Mutating an antibody Fv against a transcriptional regulator

The target is a transcriptional regulator, or possibly one domain of it: MTSTLDQLKKQFDTPCPLVAEVRERYFSHIRTDRHLLREIKAGHIKITVTHLHRSVRTKPVIYLHHLADYLDAQATTAAA

The starting Fv, with VH and VL each numbered sequentially: VH: QITLKESGPTLVKPTQTLTLTCTVSGFSLTSYAVHWIRQPPGKALEWLGVIYLNGNKDYNAAFMSRLTITKDNSKNQVVLTMNNMDPVDTATYYCARGEYPHDAAAYWGQGTLVTVSS VL: DIQMTQSPSSLSASVGDRVTITCKASQDIDDELAWYQQKPGKAPKLLIYDATSRHTGVPDRFSGSGYGTDFTFTISSLQPEDIATYFCQQSYSDSETFGQGTKLEIK

Predicted complex (target, then binder):
Amino acid sequence: MTSTLDQLKKQFDTPCPLVAEVRERYFSHIRTDRHLLREIKAGHIKITVTHLHRSVRTKPVIYLHHLADYLDAQATTAAA
Amino acid sequence: QITLKESGPTLVKPTQTLTLTCTVSGFSLTSYAVHWIRQPPGKALEWLGVIYLNGNKDYNAAFMSRLTITKDNSKNQVVLTMNNMDPVDTATYYCARGEYPHDAAAYWGQGTLVTVSS
Amino acid sequence: DIQMTQSPSSLSASVGDRVTITCKASQDIDDELAWYQQKPGKAPKLLIYDATSRHTGVPDRFSGSGYGTDFTFTISSLQPEDIATYFCQQSYSDSETFGQGTKLEIK
Repeated sequence: MTSTLDQLKKQFDTPCPLVAEVRERYFSHIRTDRHLLREIKAGHIKITVTHLHRSVRTKPVIYLHHLADYLDAQATTAAA
Repeated sequence: QITLKESGPTLVKPTQTLTLTCTVSGFSLTSYAVHWIRQPPGKALEWLGVIYLNGNKDYNAAFMSRLTITKDNSKNQVVLTMNNMDPVDTATYYCARGEYPHDAAAYWGQGTLVTVSS
Repeated sequence: DIQMTQSPSSLSASVGDRVTITCKASQDIDDELAWYQQKPGKAPKLLIYDATSRHTGVPDRFSGSGYGTDFTFTISSLQPEDIATYFCQQSYSDSETFGQGTKLEIK
């Protein structure tokens, strides 16, 4: 059986897609990247966000293994 | 029967540290954010900060250097600490529950007046 | 910080009048704006969230509109119990801010 992480690797060209790319595919009900980042900061969405370079205005990313963990947790909660 | 209640000293001397406690009932601090807001007499509301479900915080930039918000989920308490109080900090202090998903505050405490005076 | 500017600072109106209060943000805040009513000696009461949505139990005469920087709060038919100060609040930034308030009186 193909793992969630294996499926995500087929969908994205990188191990750490941009928050914007993840939002479009998995959080399309959230209007902006800013709203998604606030939901994560508050603890409503339990995903680690990474800033790869502090001294440059780089956009934040989500590592696929963190997204996979989140998606698996949601499936377990929904099944219960 | 969601309630929030502010408690603490009503008189503080300049330079002292203010500590206020918001005691909540009818909801879990692991499910809702709690905000602190103040209002100087006859003036506008001032947002001070928020503590989120997971313990992360945001502060009003004007107060960041002297403001700390903490909580104890098991005691249903949120604590505001503000250092170096000044007479201009005289205000009614409120705690309020942020609603999910919009974070606007539907439930407020009654407020407590804190006077900063020699 | 995002500044919120309310207009007018005060107004008087008669029972039955349509009342309009505006709130202008110093930068784009999408729809992340709330409206509060505050009566003397009381905590604020939430009326509108997300710029346009009425909070549970808020009468139909209260409404909000706007997106981006310009927001409007309307009382369609003023009632005597609507005497209060009204505040807008943005929650778009990590440092939230209130408008200065609008005091509403009945003629």

All structures and binding effects here are computed predictions, not experimental measurements.

With VH Y52D, the predicted hold of the binder on the target loosens sharply. In the starting design, this CDR-H2 tyrosine rests against target K41 and A42, at the end of a helix. Aspartate could in principle pair with the lysine, but it gives up the broad surface of the ring. The mutant has no reliable pose, so lost packing is only an inference. The starting design remains the running best.

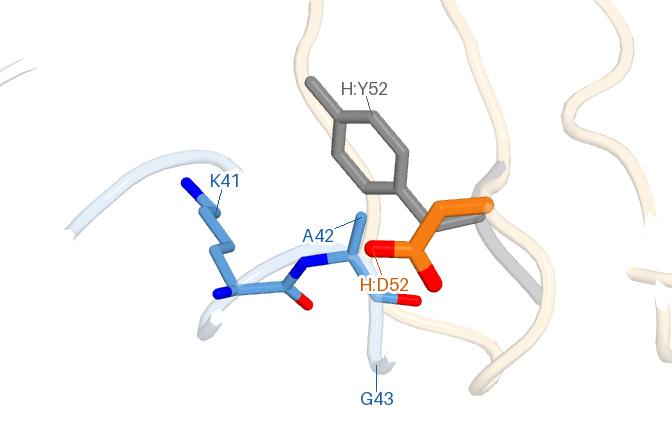
VH Y52D is overlaid on the earlier pose, with the old side chain gray, the new one orange and target K41, A42 and G43 blue. These views use one predicted model apiece and draw its polar contacts as dashes; only those that persist from model to model count as bonds in the text.

The VH Y52G/VL E32Y variant is predicted to leave this binder far less able to bind the target. Glycine removes the ring that covers target K41 and A42, while tyrosine replaces a CDR-L1 glutamate that hydrogen-bonds to target H35 and forms a salt bridge with R38. The complex cannot be placed with confidence, and this design does not separate the two effects.

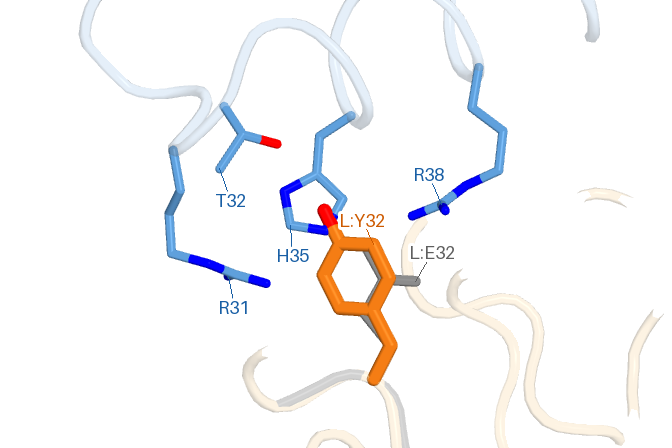
VL E32Y is overlaid on the earlier pose beside target R31, T32, H35 and R38.

Introduce VL D94E and what you get is no real shift in predicted binding. The CDR-L3 aspartate forms a salt bridge with target R34, and the longer glutamate pairs with target K41 instead. One ion pair appears to stand in for the other. The running best keeps VL D94.

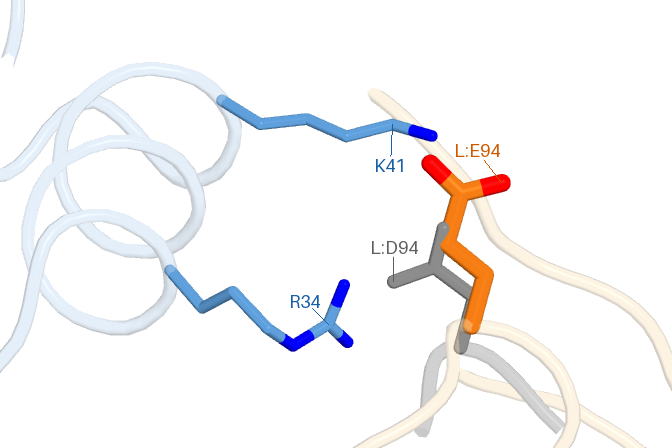
VL D94E is shown with target R34 and K41.

With VH N54M, the modelled hold on the target becomes much weaker. This CDR-H2 asparagine hydrogen-bonds to the backbone of target K41, makes a main-chain hydrogen bond with A42 and lies against G43. Methionine is longer and has no amide, which probably suits the exposed backbone at a helix end poorly. There is no dependable pose to confirm this.

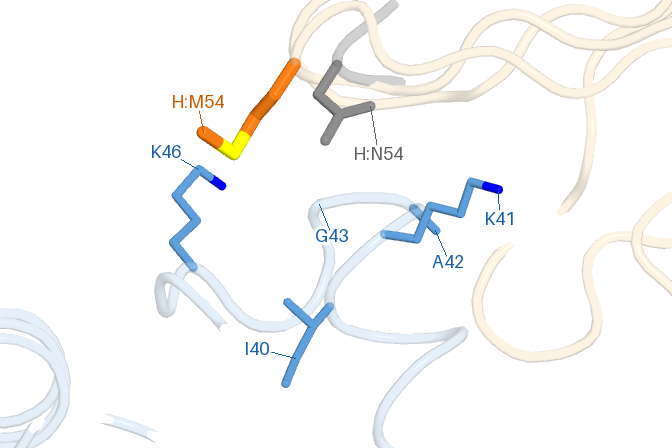
VH N54M is shown with target I40, K41, A42, G43 and K46.

The VL D30S variant is expected to leave the binder about as able to bind as before. The CDR-L1 aspartate only grazes target T32 and H35, and serine grazes T32 alone, so there seems to be little to lose. The mutation is not kept.

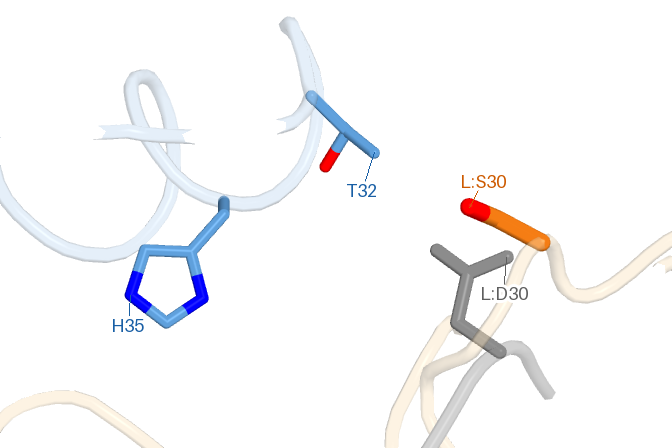
VL D30S is shown beside target T32 and H35.

Introduce VL E32Y alone and the result is a decline in computed binding. Tyrosine still lies against target H35, but the hydrogen bond to that histidine and the salt bridge to target R38 are gone. VH N54 also loses its main-chain bond with target A42. Packing alone seems a poor substitute for an acid on this basic face of the helix.

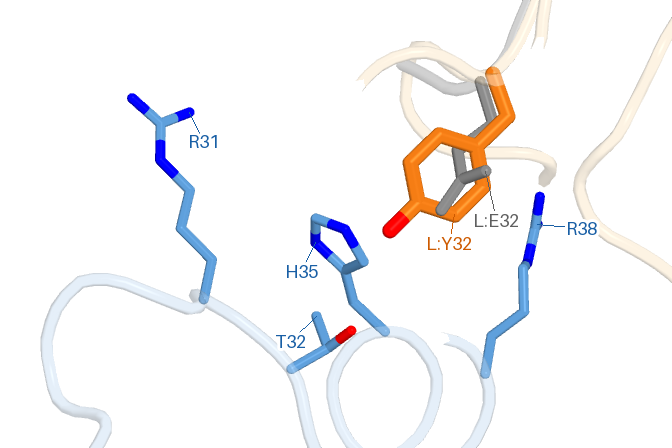
VL E32Y is shown among target R31, T32, H35 and R38.

With VH Y52I, the predicted grip loosens greatly. Isoleucine is hydrophobic, but its branched shape differs from the flat ring that lies on target K41 and A42. No trustworthy pose emerges, though the result suggests that hydrophobicity alone is not enough here.

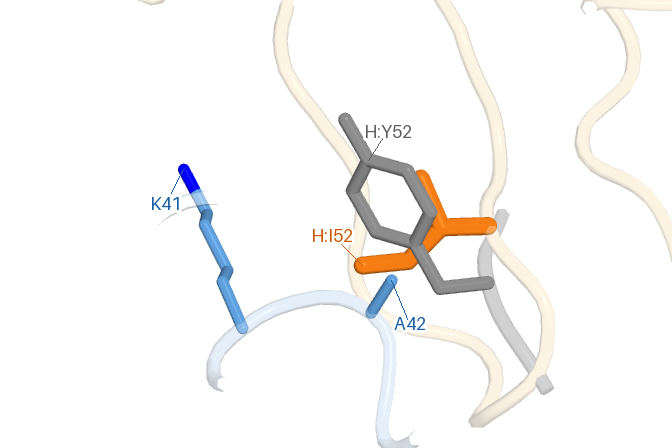
VH Y52I is shown with target K41 and A42.

The VH Y52F/VH N54H variant is predicted to be far less able to bind. Phenylalanine keeps a ring for target K41 and A42 but drops the hydroxyl, and histidine replaces the amide that bonds to the target K41 backbone with a bulkier group. The new contacts are uncertain, and either mutation, or both, could be responsible.

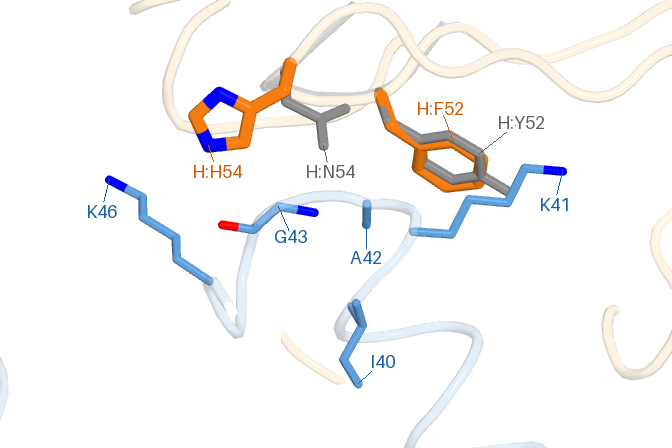
VH Y52F/VH N54H is overlaid on the earlier pose with target I40, K41, A42, G43 and K46.

Introduce VH Y100R/VL D94G and predicted binding declines. The CDR-H3 tyrosine hydrogen-bonds to target E39 and packs against E39 and H44. Arginine forms a salt bridge with target E39 and both bonds to and touches H44, while VH P101 gains contacts with target H35, R38 and E39. VL G94, however, loses the salt bridge to target R34. Losing the ring, the acid or both apparently outweighs the gains, and the starting design is still the running best.

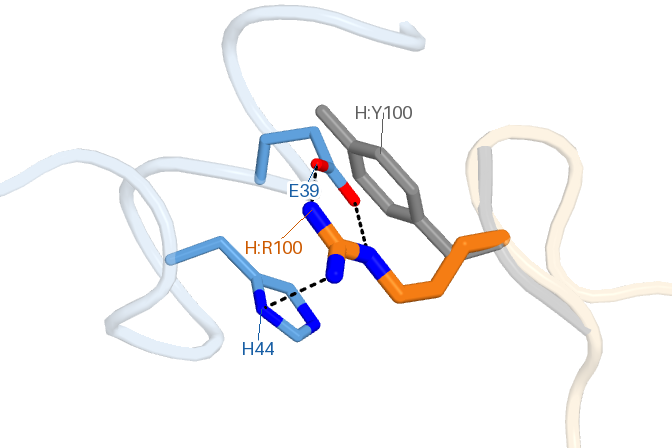
VH Y100R is shown with target E39 and H44, with the old binder overlaid on the new pose.

With VL E96R, the predicted hold on the target tightens. The CDR-L3 glutamate has no stable target contact, and the arginine sits near target R38, a like-charge pairing that does not itself explain the gain. Nearby, though, the backbones of VL Y92 and VL S93 gain hydrogen bonds to target R38, and VL D94 gains a salt bridge to it. The benefit may therefore be indirect, through a better fit of the loop around that side chain. This design becomes the running best.

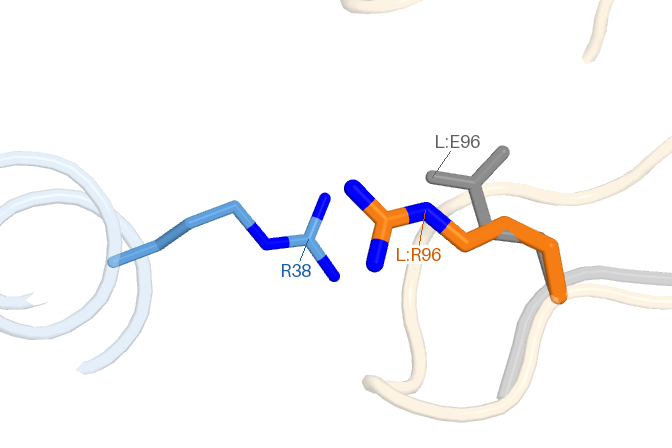
VL E96R is shown beside target R38.

The VH H102R/VL H55F variant is expected to leave the binder better able to bind the target. VH H102 in CDR-H3 makes no lasting contact, whereas the longer arginine hydrogen-bonds to and packs against target H35, despite approaching the positive charge of target R31. VH D103 also gains a hydrogen bond to target H44. VL position 55, in CDR-L2, has no steady contact before or after. Both mutations join VL E96R in the running best.

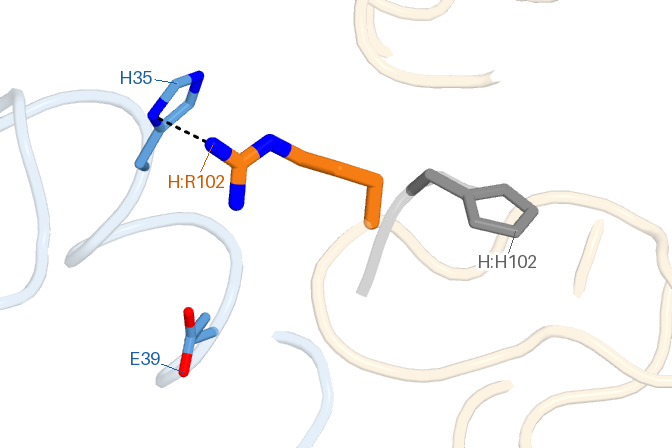
VH H102R is shown with target H35 and E39.

Introduce the reversion VH R102H and what you get is a drop in modelled binding. The contacts with target H35 disappear, as does the bond from VH D103 to target H44. Since VL F55 stays in place, this isolates a contribution from the arginine, which the running best retains.

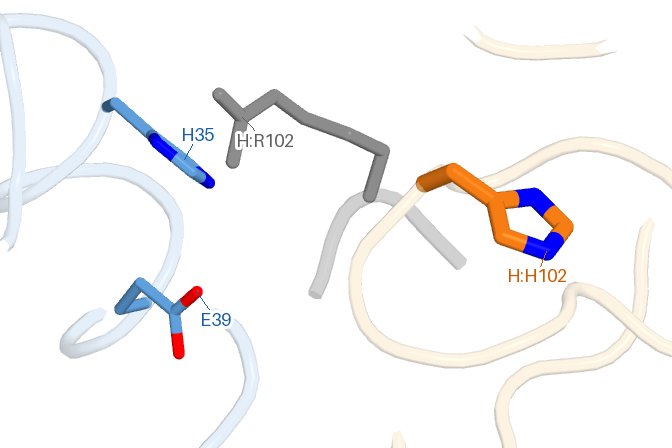
VH R102H is shown with target H35 and E39.

With VH N56D/VL R96E, the computed hold loosens severely. VH N56 in CDR-H2 packs against target K41 and hydrogen-bonds to its backbone, and aspartate lacks the amide hydrogens to donate. The second mutation undoes the earlier favorable change near target R38. Both may cost something, but no reliable pose is available to show how.

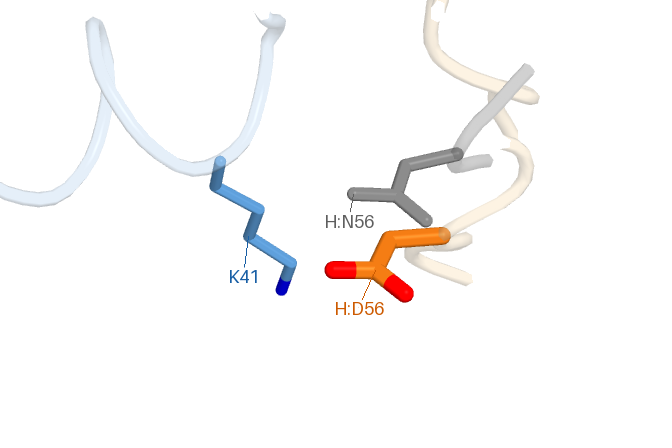
VH N56D is shown beside target K41.

The VH N56D variant on its own is predicted to leave the binder far less able to bind. Aspartate still touches target K41 and even forms a salt bridge with it, but the hydrogen bond to its backbone is lost, along with the main-chain bond between VH N54 and target A42. Backbone recognition here seems to be worth more than an added ion pair. The running best keeps VH N56.

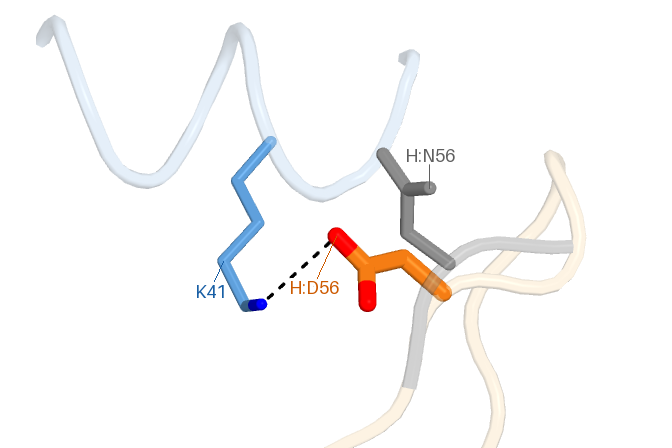
VH N56D is shown with target K41.

Introduce VL E32D and the result is an improvement in predicted binding. In the running best, the glutamate now pairs with target R34 and no longer makes its original contacts. Aspartate keeps that salt bridge and adds a hydrogen bond and packing with target H35, while VH R102 gains a salt bridge to target E39. The shorter acid plausibly fits better against the helix. The mutation is carried forward.

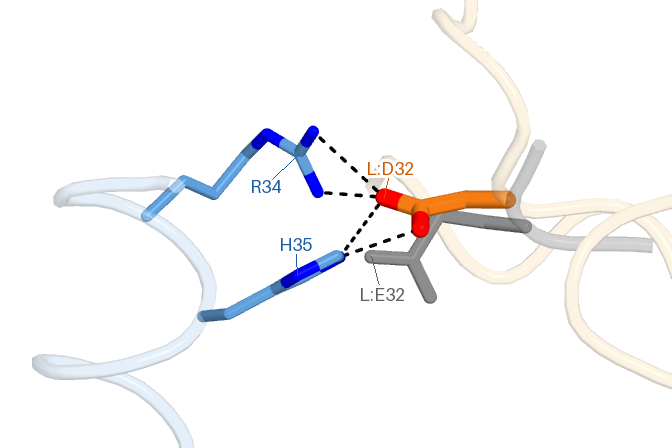
VL E32D is shown with target R34 and H35.

With VL D30K, the modelled hold is essentially unchanged. VL D30 by now forms a salt bridge with target R34, and lysine makes no steady contact. The lost bridge may be redundant, since VL D32 engages the same arginine in the running best. That fits the earlier tolerance of serine. The mutation is not kept.

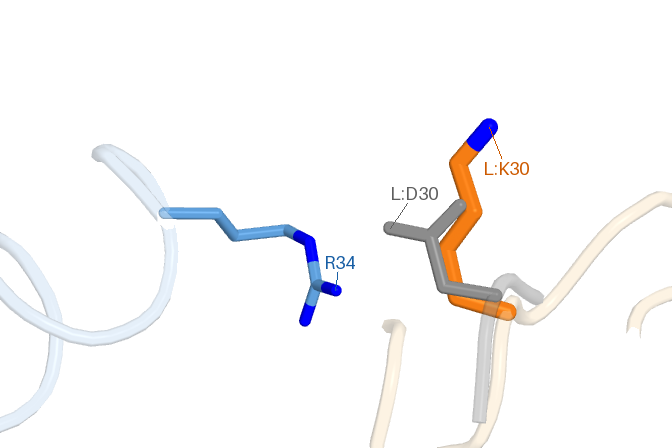
VL D30K is shown beside target R34.

The VH N54G/VH P101T variant is expected to be much less able to bind. Glycine retains the main-chain bond with target A42 but loses the bond to the K41 backbone and the packing against G43. Threonine, like proline, only brushes target E39, yet neighboring VH Y100 loses its hydrogen bond and packing there. New contacts form from VH L53 to target G43, VH K57 to target K41 and VH D103 to target R38, and VH R102 no longer lies near target R31, but these changes do not compensate. Either mutation may unsettle its loop, and neither is tested alone.

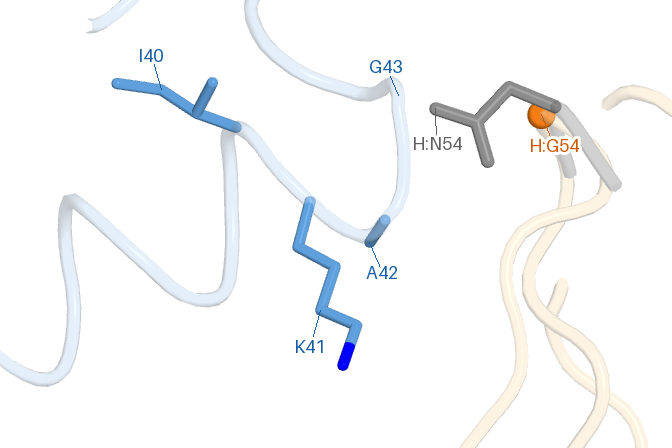
VH N54G is shown with target I40, K41, A42 and G43.

The overall best design carries VH H102R/VL E32D/VL H55F/VL E96R, has a confidently modelled interface and is predicted to bind far better than the start: VH: QITLKESGPTLVKPTQTLTLTCTVSGFSLTSYAVHWIRQPPGKALEWLGVIYLNGNKDYNAAFMSRLTITKDNSKNQVVLTMNNMDPVDTATYYCARGEYPRDAAAYWGQGTLVTVSS VL: DIQMTQSPSSLSASVGDRVTITCKASQDIDDDLAWYQQKPGKAPKLLIYDATSRFTGVPDRFSGSGYGTDFTFTISSLQPEDIATYFCQQSYSDSRTFGQGTKLEIK

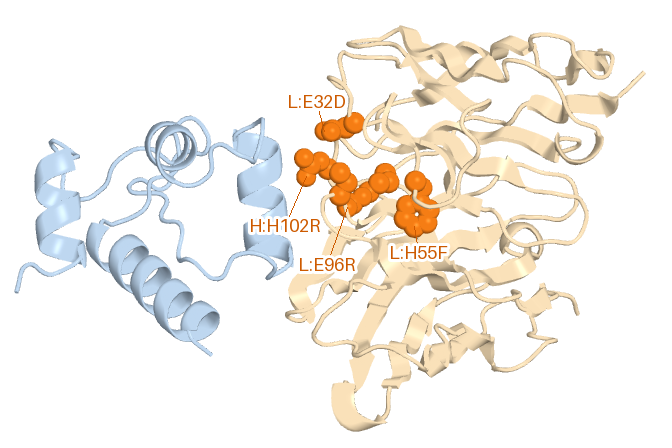
The whole final complex is shown with the target pale blue, the binder pale orange and the side chains that differ from the start as orange spheres.

The predictions favor a binder whose CDR-H2 closely fits the helix end at target K41 to G43. That means tyrosine at VH 52 for packing, asparagines at VH 54 and VH 56 for bonds to the target backbone, and support from VH L53 and VH D58, which are not varied here. In CDR-H3, they favor keeping VH Y100 against target E39 and H44, with arginine at VH 102 reaching target H35 and E39.

Along the basic face of the helix, the predictions favor a short acid at VL 32 for target R34 and H35, and accept either acid at VL 94 in the starting design. Arginine at VL 96 appears to help CDR-L3 gather around target R38. VL 30 tolerates serine or lysine, and VL F55 has no demonstrated role. The changes to avoid are removing the VH 52 ring, replacing either CDR-H2 asparagine and putting tyrosine at VL 32. Charge alone is a poor guide on this target, since predicted binding can fall with a new salt bridge and rise with a like charge nearby, apparently depending on the hydrogen bonds around them.